Biochemist: The target is an immunity protein 63 domain-containing protein from Eubacteriales, possibly a single domain of it: MEVKILETDELKNEMECQINSVLPDLSLNNINFSIGTDNSPEGIYIYMQNDMYHYVITEKGKVCIHRQINTEEEVLWIILNEILFQVALDYAIQNRIPGKDFRRKLFEKEIELFSKFGVNFGRRKDEEINEILKRRPYNDK

The starting binder is a nanobody: EVQLVESGGGVVQPGGSLRLSCVASRIISSSSANAWYRQTPGNQRDWLATILSSGRKVYADSVKGRFTVSRDNAKNTVYLQMNSLRPEDTALYYCRDDYDKYWGQGTLVTVSS

Predicted structure:
Amino acid sequence: MEVKILETDELKNEMECQINSVLPDLSLNNINFSIGTDNSPEGIYIYMQNDMYHYVITEKGKVCIHRQINTEEEVLWIILNEILFQVALDYAIQNRIPGKDFRRKLFEKEIELFSKFGVNFGRRKDEEINEILKRRPYNDK
Amino acid sequence: EVQLVESGGGVVQPGGSLRLSCVASRIISSSSANAWYRQTPGNQRDWLATILSSGRKVYADSVKGRFTVSRDNAKNTVYLQMNSLRPEDTALYYCRDDYDKYWGQGTLVTVSS
């Protein structure tokens, strides 16, 4: 089917709709759906410009990250990474098992949350976690 | 175009069990991920369970402890074992893999006395 690139306001609404249909209580308030450049306020910026989505992070008056993104699916992936980590972290803190690596609960919850948004998102998060664990295996106690 | 076909639905009493099957028209790779969803009329589809290529299984809280997802690569089949069924489990059940763009027809599970 045709691929349509959404204007920034349409993109914001689409991402909010998709995210809140799965997890109604999540907020995107920490993401600016506007152009981010040098001397923009510190933060995360997602916008459409020149038929392309842009993901920009600014710190101390400078653009530190600038990614160009072709698809809504990848925009959604980026947004989910920005917002679901804290949800999973809160869960892991509340469900800590003495004598077990804290990351067991964190990673389990991350995979669960991403899986709610799609089979591909769950798989992708699991792959990232497995790479982390190859370098830093679980360390119980 | 690859299609996943759900089967095994039916009518069962509360507390009963059913096993759903999802058969692929192509060989299920050990690197694939598979998931089950369900839907009631007028509502969005709810994710239930995922089995990942690593063998890891994750479940929604609503089915944890009652449902088990599994995969038999030799039979090109993904299963959902549903135990301790409740009337609120009545729904149309769907399976997906990480390649599919489309939803199938699903298989209907009715839990009633």

Where do they meet?

Structural biologist: On a largely helical surface, where the target's hydrophobic Ile111 and Val119 lie among charged Glu112, Arg123 and Asp126. Every structure and binding effect here is a computed prediction, with no experimental measurement behind it. Numbering runs sequentially along each chain, without an antibody scheme.

Biochemist: What do the nanobody mutations p.Ser31Val and p.Leu52Glu do?

Structural biologist: The variant is predicted to bind much worse, with no reliable pose. Ser31 in CDR1 only grazes the target's Arg123, but Leu52 in CDR2 rests against Arg123 and Asp126. Glutamate there might repel that aspartate, though either mutation could be responsible.

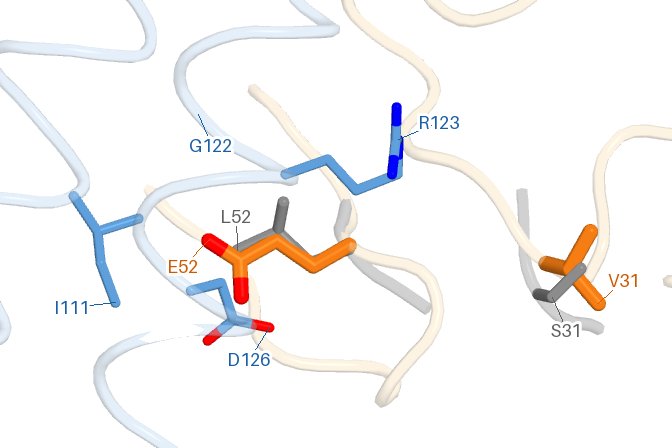
p.Leu52Glu and p.Ser31Val overlaid on the earlier pose near Arg123 and Asp126, with old side chains gray, new ones orange and target residues blue. Dashes in these pictures mark polar contacts in a single prediction; the discussion ignores those that don't recur across predictions.

Biochemist: And p.Ala33Val with p.Asp97Tyr?

Structural biologist: Again, predicted binding is much worse, and the docking is uncertain. Ala33 in CDR1 lies against the target's Arg123, while Asp97 in CDR3 brushes its Val119. Both replacements add bulk, which may not fit.

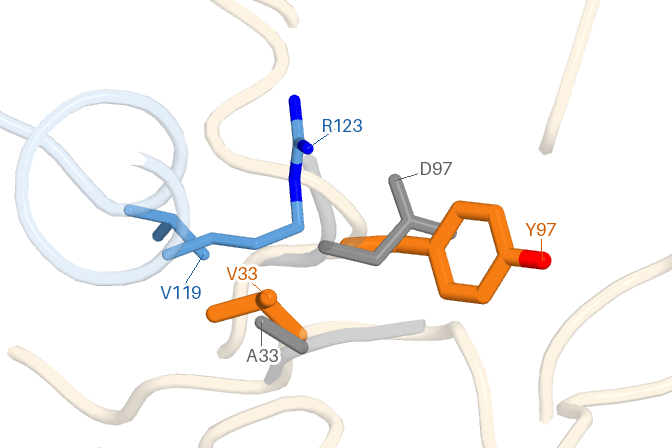
p.Ala33Val and p.Asp97Tyr on the earlier pose, beside target Val119 and Arg123.

Biochemist: What about p.Asp97Thr alone?

Structural biologist: It is predicted to bind worse, without a dependable pose. Asp97's faint contact with the target doesn't explain that; perhaps its carboxylate helps shape CDR3.

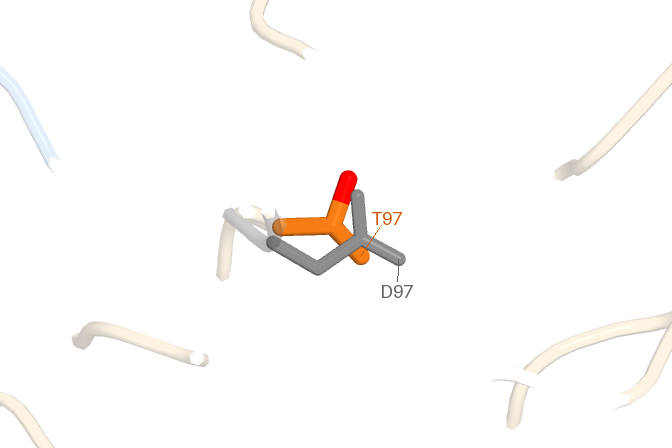
p.Asp97Thr, with no target residue near enough to draw.

Biochemist: How does p.Leu52Ser with p.Asp98Asn fare?

Structural biologist: Much worse in the prediction, which finds no convincing complex. Serine shortens the side chain lying against the target's Arg123, and asparagine removes the charge with which CDR3's Asp98 forms a salt bridge to that same arginine.

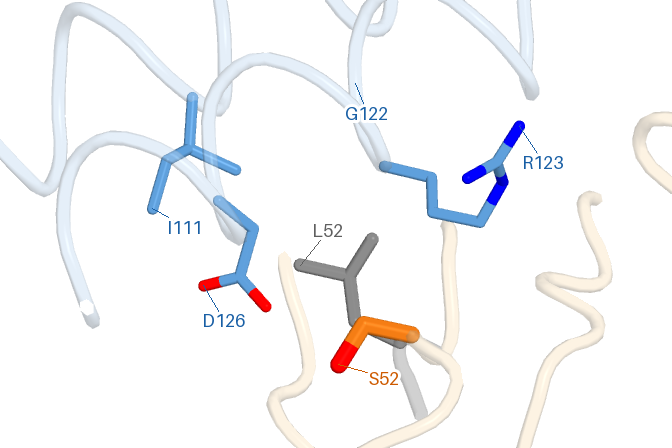
p.Leu52Ser on the earlier pose, near target Arg123 and Asp126.

Biochemist: Suppose p.Leu52Ser comes with p.Ala35Gly and p.Ser54Pro.

Structural biologist: That too is predicted to bind much worse, with no settled placement. Besides shrinking Leu52, it removes the Ser54 hydroxyl, at a CDR2 position that hydrogen-bonds to the target's Asp126. Ala35 in CDR1 hardly reaches the target's Val119, but glycine could loosen the backbone.

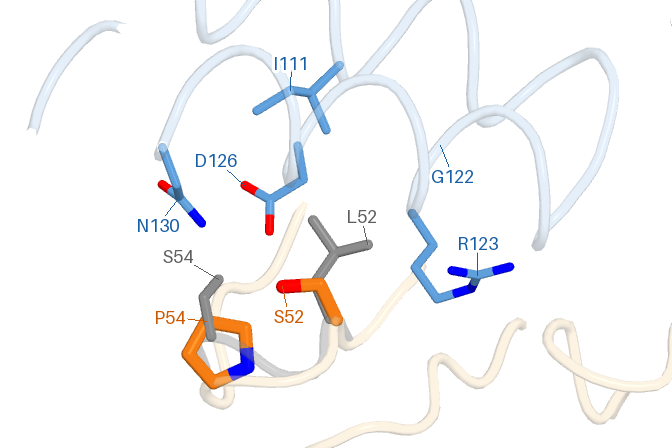
p.Leu52Ser and p.Ser54Pro on the earlier pose, near target Arg123, Asp126 and Asn130.

Biochemist: What happens with p.Val58Trp and p.Asp98Asn?

Structural biologist: This variant is predicted to bind better and becomes the current lead. Val58 in CDR2 touched only the target's Ile111; tryptophan keeps that contact, reaches Asp126 and hydrogen-bonds to Ser115. Framework Tyr37 gains a hydrogen bond to that serine's backbone. Meanwhile, Asn98 gives up the salt bridge to Arg123, Leu52 and Ser54 lose Asp126, and Arg56 loses Ile111. The broad indole ring plausibly outweighs those losses, although neither mutation is isolated.

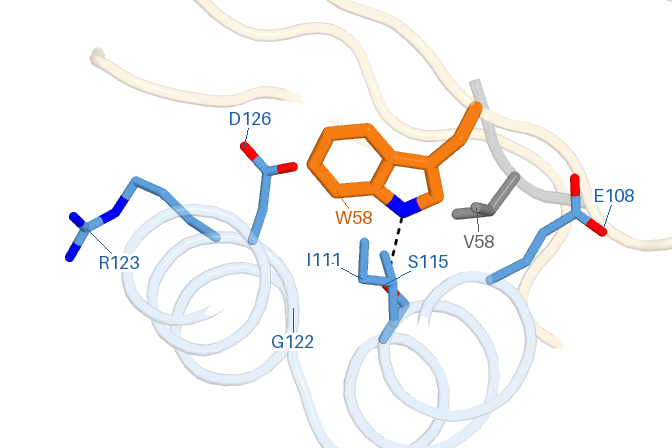
p.Val58Trp among target Ile111, Ser115 and Asp126.

Biochemist: On that lead, what do p.Ala33Ile and p.Thr50Lys do?

Structural biologist: They are predicted to make binding much worse, leaving the pose unresolved. Isoleucine may crowd Ala33's contact with the target's Arg123. Thr50 in CDR2 just skims the target's Ser115, and lysine would bring a long, positive side chain near the arginine.

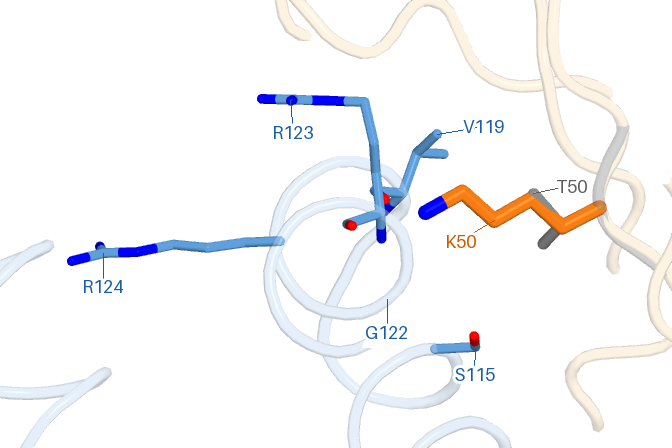
p.Thr50Lys on the earlier pose, near target Ser115, Val119 and Arg123.

Biochemist: And p.Ser32Asn, p.Trp58Val and p.Asp100Asn together?

Structural biologist: Predicted binding is worse, with no trustworthy pose. Ser32 in CDR1 scarcely meets the target, and Asp100 in CDR3 has no stable contact. Removing the ring that spans the target's Ile111, Ser115 and Asp126 therefore seems the likeliest cause.

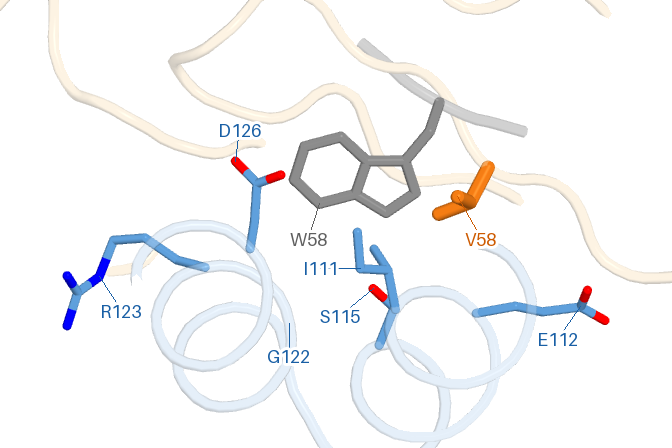
p.Trp58Val beside target Ile111, Ser115 and Asp126.

Biochemist: What about p.Ala35Asp, p.Arg96Thr and p.Asp97Gly?

Structural biologist: The variant is predicted to bind much worse and cannot be placed reliably. All three original residues lightly touch the target's Val119. Aspartate at 35 may put a charge beside that nonpolar side chain, while the other two mutations could reshape CDR3.

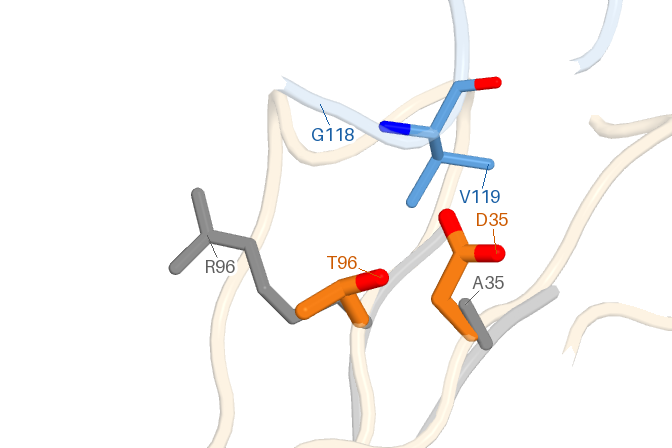
p.Ala35Asp and p.Arg96Thr on the earlier pose, by target Gly118 and Val119.

Biochemist: How do p.Asn34Asp, p.Leu52Tyr and p.Arg56Gln compare?

Structural biologist: Their predicted binding is much worse, with no clear docking. Neutral glutamine cannot keep the salt bridge from CDR2's Arg56 to the target's Asp126. Tyrosine may be too bulky against the target's Arg123, and CDR1's Asn34, at the fringe of Val119, becomes charged.

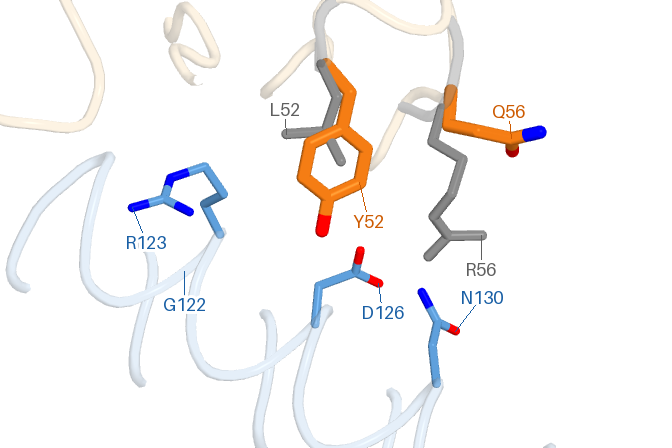
p.Leu52Tyr and p.Arg56Gln on the earlier pose, near target Arg123 and Asp126.

Biochemist: And p.Arg56Ser with p.Asp97Leu?

Structural biologist: This pair is predicted to bind much worse, again without a credible pose. Serine lacks both the reach and the charge to bridge to the target's Asp126. However, replacing Asp97 was unfavorable by itself in the starting design, so leucine may share the blame.

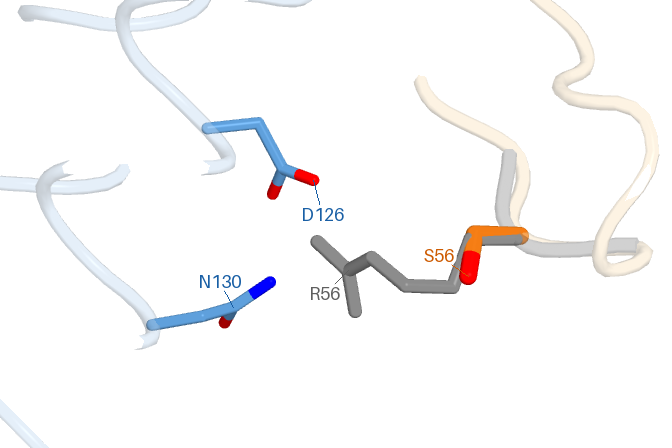
p.Arg56Ser on the earlier pose, facing target Asp126 and Asn130.

Biochemist: What does p.Leu52Met do alone?

Structural biologist: It is predicted to bind better, and the current lead now carries Met52, Trp58 and Asn98. Where leucine touched only the target's Arg123, methionine also reaches Asp126, probably because its unbranched, flexible chain can lie along both. Arg56 adds a hydrogen bond to the target's Asn130, Trp58 reaches Glu108, and framework Trp47 meets Ile111. In exchange, Trp58 loses its hydrogen bond to Ser115, and framework Gln44 stops resting against Ser21.

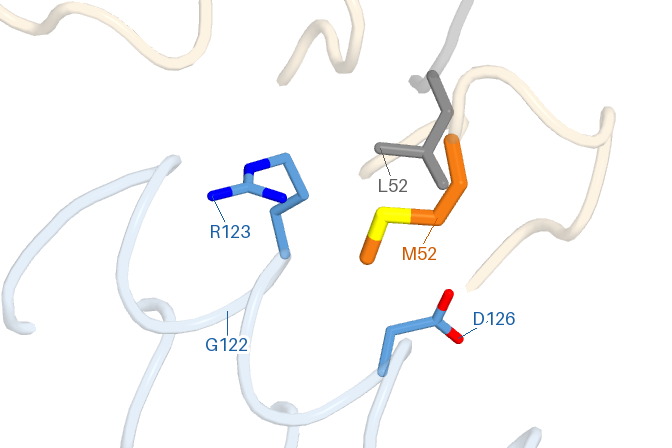
p.Leu52Met beside target Gly122, Arg123 and Asp126.

Biochemist: From there, what about p.Asn34Trp, p.Met52Asn and p.Arg96Tyr?

Structural biologist: The prediction is for much worse binding, with no well-defined complex. Asparagine is shorter and more polar than the methionine lying along the target's Arg123 and Asp126. Two aromatic rings also arrive near the target's Val119, which Arg96 now leans on, and may crowd it.

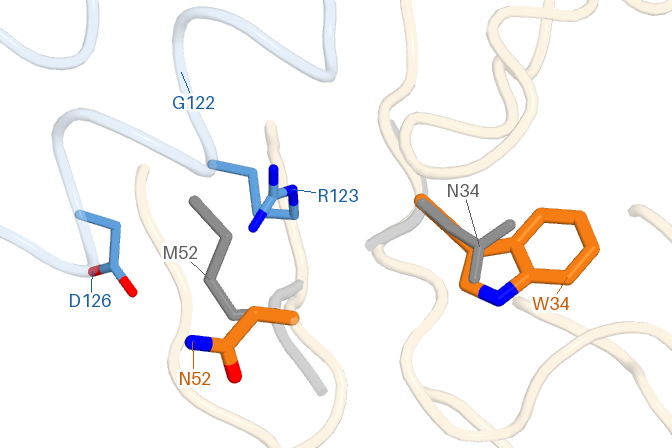
p.Met52Asn and p.Asn34Trp on the earlier pose, near target Arg123 and Asp126.

Biochemist: And p.Ala33Met, p.Arg56Tyr and p.Trp58Arg?

Structural biologist: That variant is predicted to bind much worse, its placement uncertain. It enlarges Ala33 against the target's Arg123 and removes Arg56's links to Asp126 and Asn130. It also drops the indole that covers Glu108 and Ile111 and now hydrogen-bonds to Asp126. Any of these could matter.

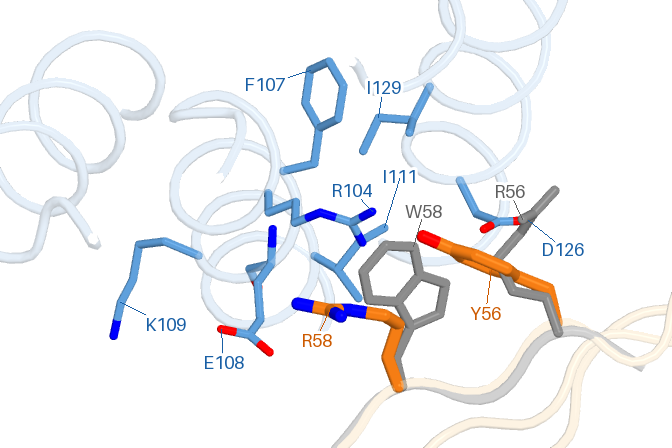
p.Trp58Arg and p.Arg56Tyr on the earlier pose, near target Glu108, Ile111 and Asp126.

Biochemist: What comes of p.Ser53Ala, p.Lys57Ile and p.Asn98Asp?

Structural biologist: They are predicted to bind better together, and all three enter the current lead. Asn98 had come to rest against the target's Val119, Asn120 and Arg123; aspartate keeps the first two contacts and restores the salt bridge to Arg123, while Trp47 loses touch with Lys116. The bridge is the likeliest explanation, since CDR2 positions 53 and 57 make no lasting contact before or after, but indirect effects remain possible.

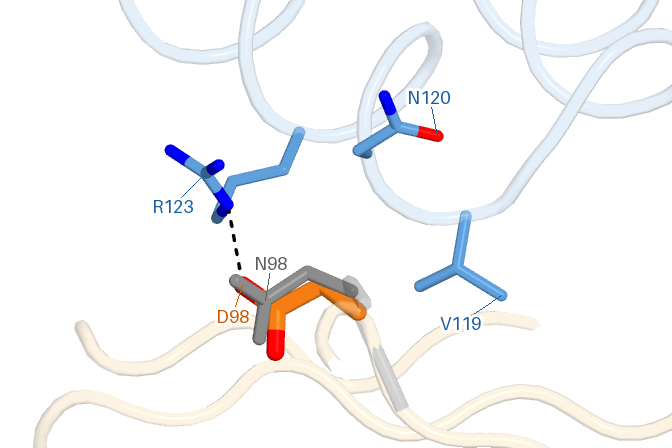
p.Asn98Asp beside target Val119, Asn120 and Arg123.

Biochemist: Which design is best overall?

Structural biologist: That one, which differs from the start by p.Leu52Met, p.Ser53Ala, p.Lys57Ile and p.Val58Trp. It is predicted to bind much better than the starting nanobody, although confidence in its interface is only moderate. Its sequence is: EVQLVESGGGVVQPGGSLRLSCVASRIISSSSANAWYRQTPGNQRDWLATIMASGRIWYADSVKGRFTVSRDNAKNTVYLQMNSLRPEDTALYYCRDDYDKYWGQGTLVTVSS

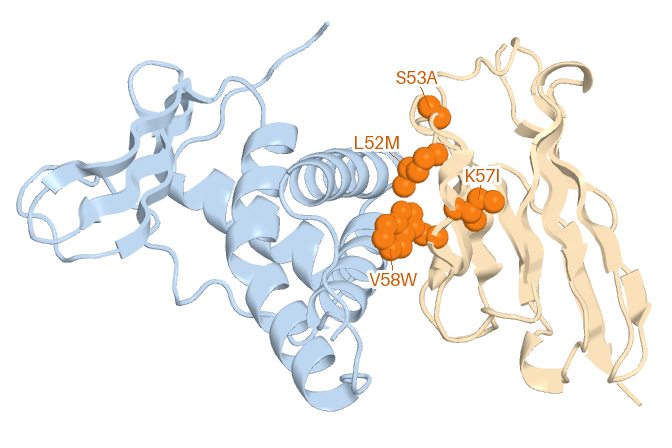
The whole final complex, with the target pale blue, the binder pale orange and side chains that differ from the start as orange spheres.

Biochemist: So what does this target want from a binder?

Structural biologist: The predictions favor a large aromatic at nanobody position 58, covering the target's Phe107, Glu108 and Ile111, and a flexible hydrophobic chain at 52, along Arg123 and Asp126. They favor opposite charges for those two target residues, with the nanobody's Asp98 facing Arg123 and its Arg56 facing Asp126. The framework contributes too: Trp47 rests on the target's Ile111, Glu112 and Ser115, Tyr37 hydrogen-bonds to the Ser115 backbone, and Lys64 pairs with Glu108.

They argue against replacing the nanobody's Asp97, despite its minimal contact. More tentatively, since these mutations always came with others, they disfavor enlarging Ala33, replacing Ala35 or Arg56, and putting polar or aromatic side chains at 52.